# Designing a Helical Minibinder Against a Ricin B Lectin Domain Surface

This site asks for two kinds of chemistry at once. Acidic side chains and exposed backbone call for charged or hydrogen-bonding partners, while aromatic rings and a small nonpolar patch close by call for greasy ones. A binder helix crossing it must satisfy both, often from neighboring positions, without crowding the surface.

The target is a ricin B lectin domain-containing protein from Polyporales, an order of fungi. Domains of this family commonly bind carbohydrates.

Target sequence: MASGFIDNGIYFIQNIGTGTVADLANGSSDNGTKVQGYSKRELNDPSASAQLWIITRVEHDEYTIRNANSCKYMDIKGGTTVDSTPVVACQGTGHRNQRWAIKRNDKKTAYVQCGEWQYVLLFVDSSETSNRHVCIDASYLDYGWGTENGTPMQIWAGIGPSTVHPLQLWHVVRA

The starting binder is a 76-residue helical minibinder.

Starting design: NKEEDLNVLLDILDMDVRKEKPNGKTAKDPGKIFIKMLEKAGEIEILEKYGITYEDLKKYKNFQEIKDYVLKVFAQ

The predicted pose of the binder on its target:
């Protein structure tokens, strides 16, 4: 029975709007390494581990998201939640700044072709009352959405799990 | 219904307007981007329902102007 929670496991995190996946820049293990949108690699690609994320449920609908290549944790640079704040990978702290809500989208426009739900990925600090979405910074100056490798992943305000905005929606695809 | 349709369009437009303001930059063709986002969301039929075409949208310079136009259409 589907519970609406993500099982612990290894996943691609694929953006609905761009078709790109969350990617650790150059597979680097440096703290603060950029997390970016990048063309999805096949599992047999030696570089695929930079695009694979260990998702671990820590309570209710909260998770840690850890890169399979570097073992570093998806993190908000500087711990701030203003729009355009970069998503990065850093050593584990055990603090809430490395905790993410992964919630099923509840609008009918969700992609269902392969029987998979679309998800919002939210940074939810207990001191915040507004939704802070992970979003890809697609180029608004170009019609080539999702084809630009290296596009930043960032925090942006949104309306939460009912959003239809494709840049704030994700497939969580088991590897 | 009409309110739900408007809320769908505003969900997209309000985020796009917010992305413009910090940088002072705007998309080269915001009308085409708006249409593309609705296609990706599976909501393009809303534009047809209210008679909004690319011809209408292409004359606007930024997402704020498109939002203003959409609000005008829905106020009728």

All structures and binding outcomes below were computed by a model; none was measured.

In the starting model, helix 1 of the binder lay across target residues I159, T163, V164, H165 and W156. Binder R18 and K19 formed salt bridges with target D83 and D137. Helix 2 added contacts around target Y140, W145 and P166. Each variant below was compared with the reference, meaning the best design up to that point.

## D11Y + E43I

Binding to the target was what was examined for the D11Y + E43I variant, and the predicted result was a large loss relative to the reference. The starting design stayed as the reference.

In it, binder D11 on helix 1 packed against target I159, T163 and V164, and its side chain hydrogen-bonded to T163 and to the backbone of V164. Binder E43 on helix 3 only grazed T109 and V164. The model gave no dependable placement for the variant, so its new contacts cannot be read. Tyrosine is bulkier than aspartate and uncharged, which may have mattered, but the paired edits cannot be separated.

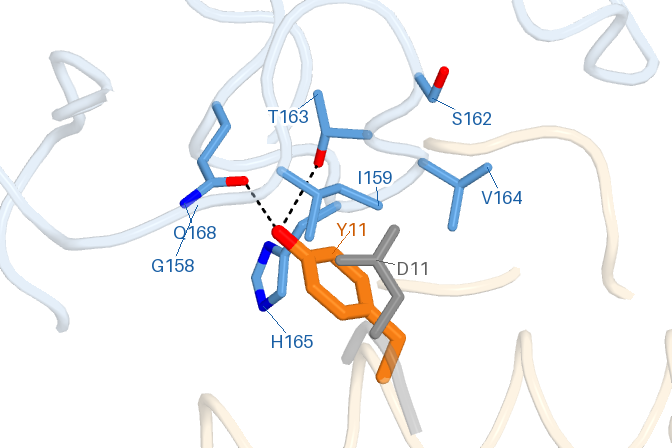
Close-up of D11Y, with the old side chain in gray, the new one in orange, and target residues including I159, T163 and V164 in blue. Here and below, any dashes link polar atoms that lie close in one sampled model; a bond that most other predictions lack is treated as absent in the text.

## M15S + I33M

For the M15S + I33M variant, the predicted binding affinity improved, and it became the new reference.

Binder M15, on helix 1, had packed on target C135, W156, H165 and Q168; S15 kept only a hydrogen bond to W156. On helix 2, I33 had packed on Y140 and W145, and M33 also reached Y143. Binder D16 lost its hydrogen bond to H165. The longer, flexible methionine at 33 may have suited this aromatic area, but nothing here shows which replacement brought the gain.

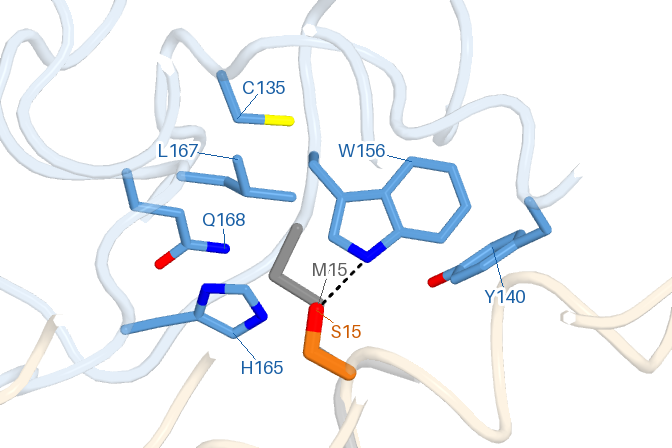
Close-up of M15S beside target residues C135, W156, H165 and Q168.

## D11S

D11S vs. the reference: predicted to be much weaker. The reference was unchanged.

This variant tested position 11 alone. Binder D11 had packed on target I159, T163 and V164 while hydrogen-bonding to T163 and the backbone of V164. S11 kept only the packing on I159. Serine is polar but short and uncharged, so it probably could not replace what the aspartate's acidic group supplied.

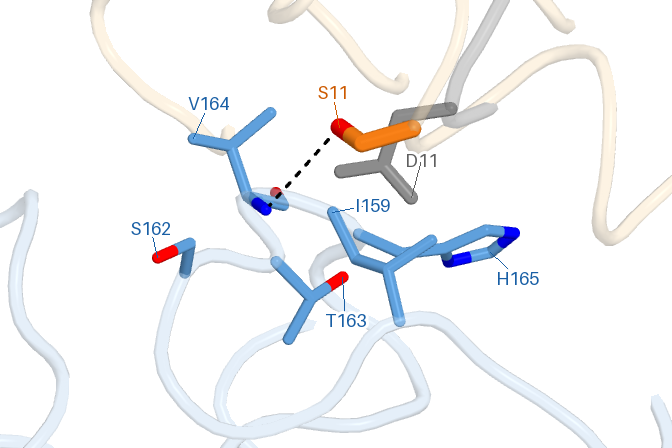
Close-up of D11S beside target residues I159, T163 and V164.

## K28E + G42S

Binding to the target was what was examined for the K28E + G42S variant, and the predicted result was a loss relative to the reference, which was kept.

Binder K28, in a loop, had formed a salt bridge with target D142, packed on D142 and Y143, and shared a backbone-to-backbone hydrogen bond with Y140. E28 only skimmed D142 and Y143. At loop position 42, a backbone hydrogen bond to Y111 gave way to a side-chain hydrogen bond and packing on the same residue. The pose also shifted, and the R18 salt bridge with D83 and the S15 hydrogen bond to W156 were lost. Setting a negative glutamate near a negative aspartate was plausibly unfavorable, though G42S came with it.

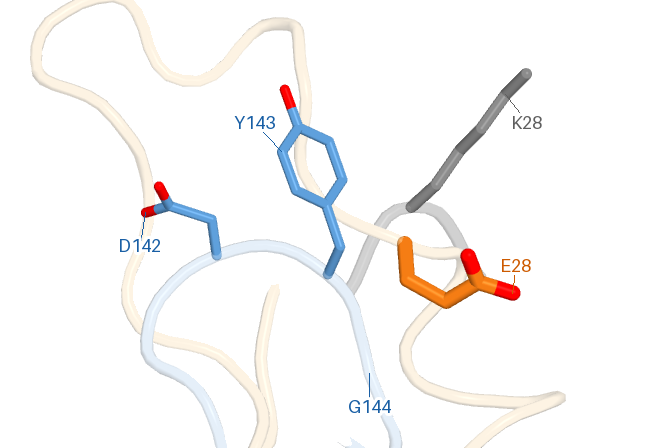
Close-up of K28E beside target residues D142 and Y143.

## S15L + E43M

For the S15L + E43M variant, the predicted binding affinity improved, and this variant became the reference.

Binder S15 had made a hydrogen bond to target W156. L15 instead packed on W156, H165 and Q168. At position 43 the contacts were marginal both before and after. Binder D16 regained a hydrogen bond to H165 and packed on W145, while R18 lost packing on W156 and M37 lost packing on H165. Leucine's nonpolar side chain probably suited the tryptophan better than serine did, but the pairing leaves the credit unsettled.

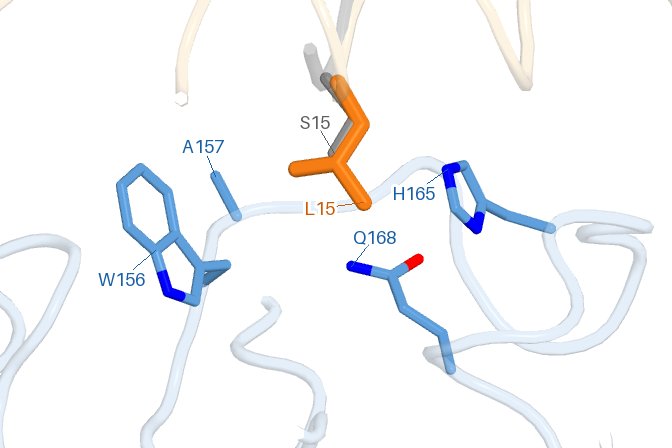
Close-up of S15L beside target residues W156, H165 and Q168.

## L15Q

L15Q vs. the reference: predicted to be much weaker. The reference stayed in place.

Binder L15 had packed on target W156, H165 and Q168. Q15 hydrogen-bonded to W156, Q168 and the backbone of A157, and still packed on H165. R18 and K36 gained aromatic packing on W156 and W145, while D16 lost its packing on W145. The new hydrogen bonds evidently did not compensate in the prediction. One likely reason is that glutamine is polar where leucine had offered a nonpolar surface.

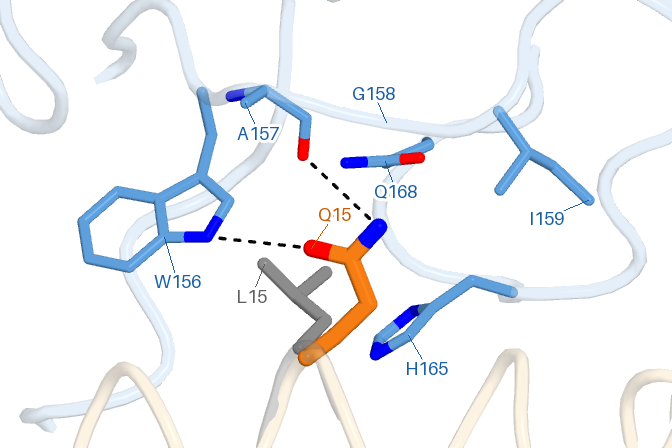
Close-up of L15Q beside target residues W156, A157, H165 and Q168.

## D11Q + R18I

Binding to the target was what was examined for the D11Q + R18I variant, and the predicted result was a large loss relative to the reference, which was retained.

Binder Q11 still packed on target I159 and V164 and hydrogen-bonded to the backbone of V164, but the bond to T163 was gone. R18 had formed a salt bridge with D83 and a hydrogen bond to the backbone of A157; I18 packed on W156 instead. Binder A41 also lost its packing on V164. Both replacements removed a charge, which probably hurt, though their shares cannot be divided.

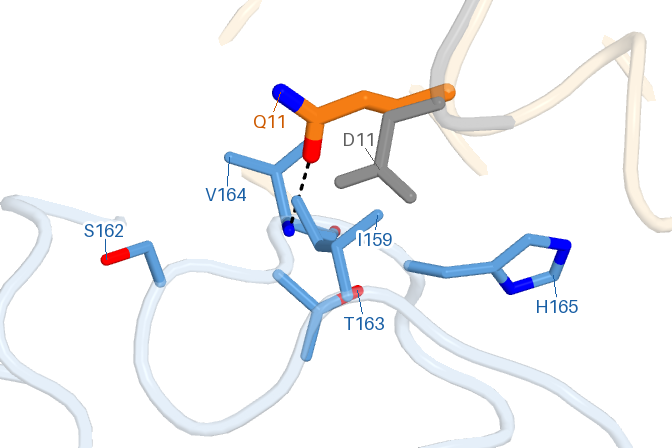
Close-up of D11Q beside target residues I159, T163 and V164.

## M33I

For the M33I variant, the predicted binding affinity held about steady, and the reference was not replaced.

This replacement restored the starting residue at position 33 on helix 2. In the reference, binder M33 packed on target W145, and I33 did the same. Both side chains are nonpolar, which probably explains why the exchange made little difference. It also suggests that methionine here was not essential to the reference, although the surrounding design had changed since I33M was introduced.

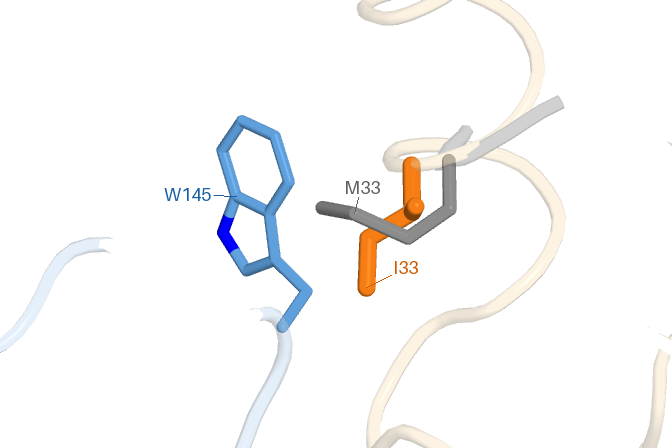
Close-up of M33I beside target residue W145.

## K36E + K40Y

K36E + K40Y vs. the reference: predicted to be weaker. The reference carried on unchanged.

Both positions lie on helix 2. Binder K36 had no lasting target contact, whereas E36 hydrogen-bonded to and packed on target W145. K40 had packed on P166; Y40 kept that, added packing on Y111 and W145, and made a backbone hydrogen bond to Y111. M37 gained packing on H165, and D16 lost its packing on W145. The variant touched more of the target yet fared worse, and the contacts do not explain why.

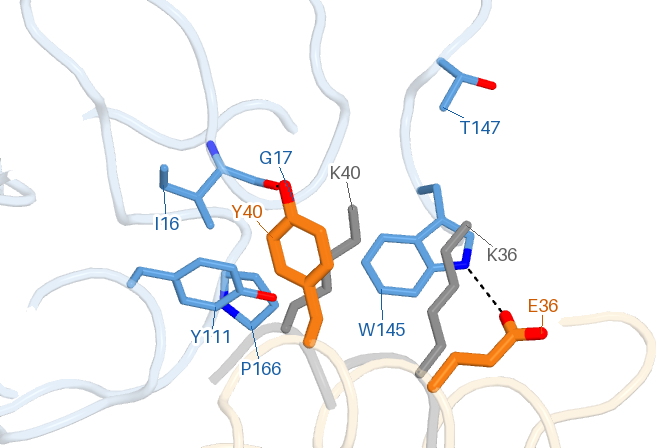
Close-up of K36E and K40Y beside target residues Y111, W145 and P166.

## A41L

Binding to the target was what was examined for the A41L variant, and the predicted result was a large loss relative to the reference, which remained the design to beat.

Binder A41, on helix 2, had packed on target V164. L41 packed on both V164 and P166, and its backbone formed a hydrogen bond with the backbone of A110. K40 lost its packing on P166. Since leucine is also nonpolar, its larger size is the likelier problem: the alanine may have been sitting where there was little room to spare.

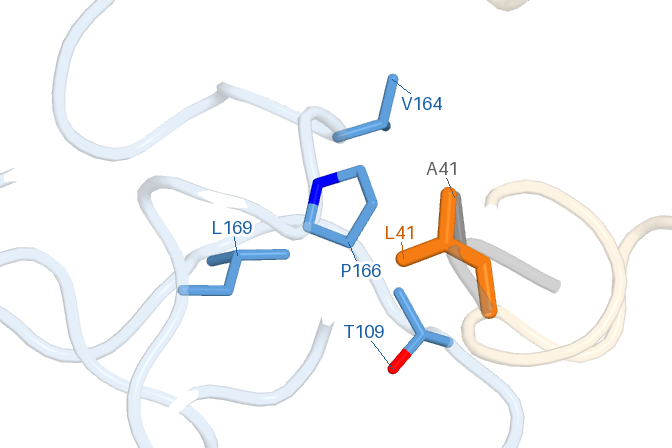
Close-up of A41L beside target residues V164 and P166.

## D11H + K40R

For the D11H + K40R variant, the predicted binding affinity declined sharply, and the reference stood.

Binder H11 packed only on target V164, without the hydrogen bonds D11 had made to T163 and the backbone of V164 or its packing on I159 and T163. R40 packed on G17 and T18 rather than P166. M37 gained H165 and L167, while A41 lost V164. Losing the aspartate's acidic group is a probable contributor, but K40R may have added to the loss.

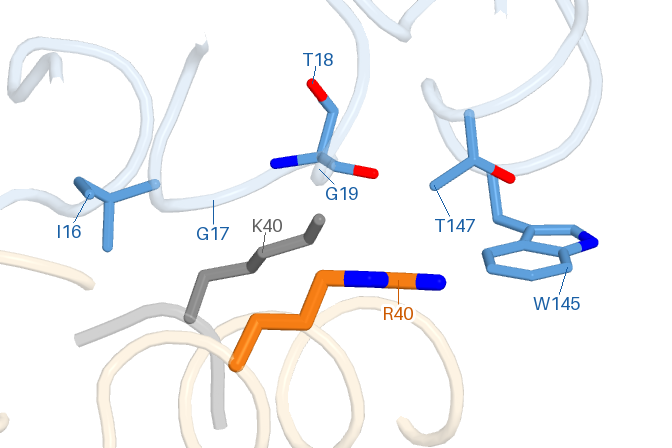
Close-up of K40R, with the old binder laid onto the new pose, beside target residues G17 and T18.

## K28T

K28T vs. the reference: predicted to be about equivalent. The reference was kept.

In the current reference, binder K28 no longer had a lasting target contact. T28 hydrogen-bonded to target D142 through both its backbone and its side chain. Elsewhere, M37 exchanged packing on W145 for packing on H165, and D16 also lost W145. Threonine's small polar side chain suits an aspartate neighbor, but any benefit may have been offset by the lost aromatic packing.

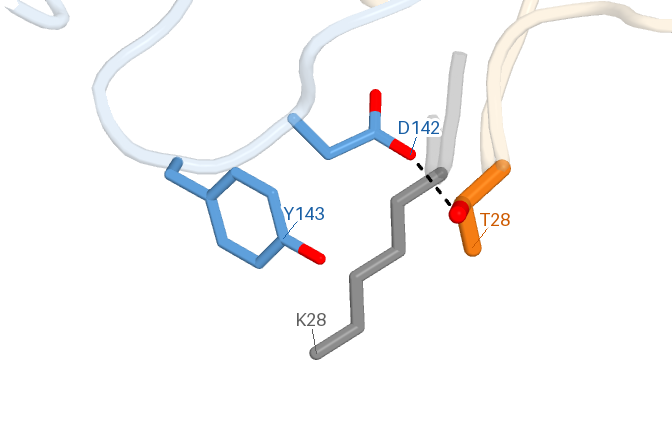
Close-up of K28T beside target residues D142 and Y143.

## E4D + K40N

Binding to the target was what was examined for the E4D + K40N variant, and the predicted result was a large loss relative to the reference, which was not displaced.

Binder E4, on helix 1, had no lasting target contact, and K40 packed on target P166. The model did not place the variant reliably, so neither new residue's contacts can be interpreted. Asparagine is shorter than lysine and uncharged, which may have weakened position 40, but the result belongs to the pair.

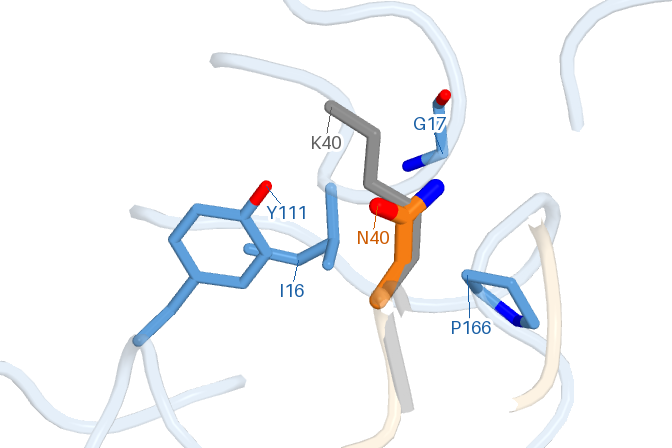
Close-up of K40N, with the variant laid onto the earlier design's pose, beside target residues G17 and P166.

## R18Q

For the R18Q variant, the predicted binding affinity declined, leaving the reference as it was.

Binder R18, on helix 1, had formed a salt bridge with target D83 and a hydrogen bond to the backbone of A157. Q18 packed on W156 instead. K36 gained packing on W145 while D16 lost it. Here position 18 was tested alone, and the simplest reading is that neutral glutamine could not replace arginine's positive charge opposite D83.

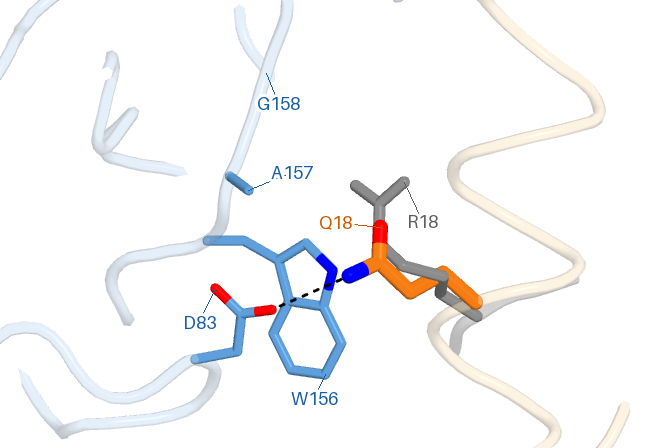
Close-up of R18Q beside target residues D83, W156 and A157.

## L15Y + T26D

L15Y + T26D vs. the reference: predicted to be much weaker. The reference held its place.

Binder Y15 packed on target W156, H165 and Q168, as L15 had, and also on C135. In the loop, T26 had only brushed Y140, and D26 had no lasting contact. The R18 salt bridge with D83 disappeared, and packing on W145 passed from D16 to K36. Tyrosine's bulk may have disturbed the neighboring contacts, but T26D was changed too.

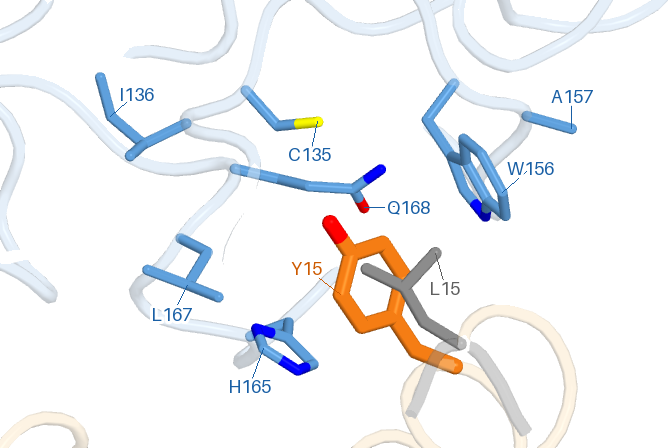
Close-up of L15Y beside target residues C135, W156, H165 and Q168.

## P22H

Binding to the target was what was examined for the P22H variant, and the predicted result was a gain over the reference. The variant became the new reference.

Binder P22, on helix 1, had no lasting target contact. H22 packed on target D83, S84 and W156 and hydrogen-bonded to S84, while D16 lost its packing on W145. Histidine is both aromatic and polar, which plausibly suits a spot where a tryptophan, a serine and an aspartate lie close together.

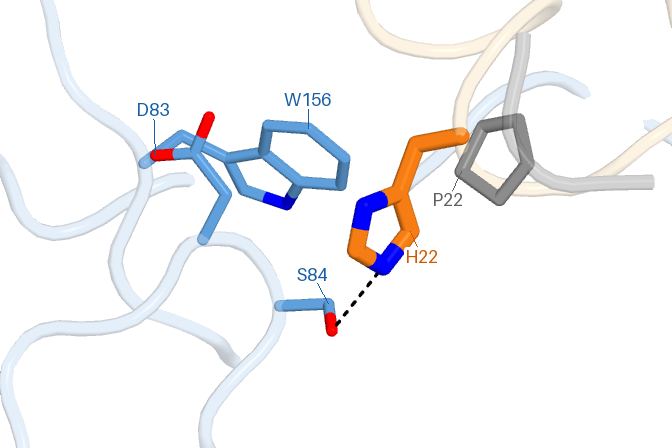
Close-up of P22H beside target residues D83, S84 and W156.

## The best design overall

The P22H variant finished as the best design, with a large predicted gain over the start. It carried M15L, P22H, I33M and E43M relative to the starting sequence.

Final design: NKEEDLNVLLDILDLDVRKEKHNGKTAKDPGKMFIKMLEKAGMIEILEKYGITYEDLKKYKNFQEIKDYVLKVFAQ

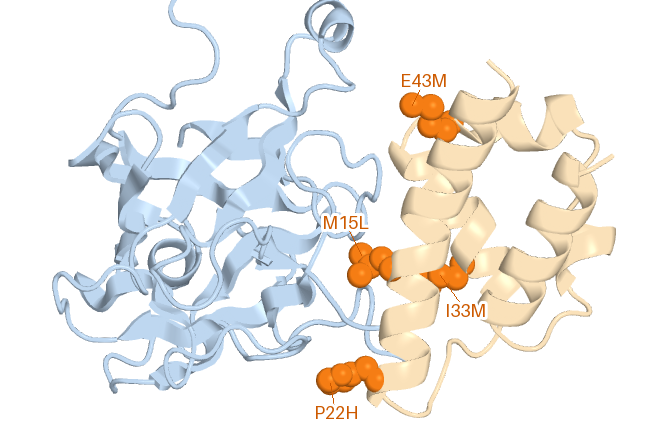
The whole final complex, with the target in pale blue, the binder in pale orange, and the side chains that differ from the start shown as orange spheres.

## What this target wants from a binder

The predictions favor a helix 1 that carries most of the interface. Position 11 should stay aspartate, facing target T163 and V164: every replacement there came with a large predicted loss, although only D11S was tested alone. Position 18 favors arginine, opposite D83 and the backbone of A157. K19, which paired with D137, was never varied, so keeping it is prudent rather than proven.

Position 15 favors a compact nonpolar side chain against W156, H165 and Q168. Leucine served best, glutamine alone fared much worse, and tyrosine did too, though alongside T26D. Serine was part of an improved pair, so a nonpolar residue was not an absolute requirement. Position 22 favors histidine over proline, reaching D83, S84 and W156.

On helix 2, position 41 favors small alanine against V164, and leucine is best avoided. Position 33 accepted methionine or isoleucine. Lysine at 40 is the cautious choice, since no variant that changed it improved, but it was never changed alone. In the nearby loop, position 28 tolerated threonine, while glutamate near D142 looks risky, with the doubt that G42S accompanied it.

Above all, the predictions caution against judging a replacement by how much it touches. L15Q, A41L and K36E + K40Y all gained contacts and were still predicted to bind less well. Matching charge, polarity and size to each spot mattered more than covering additional surface.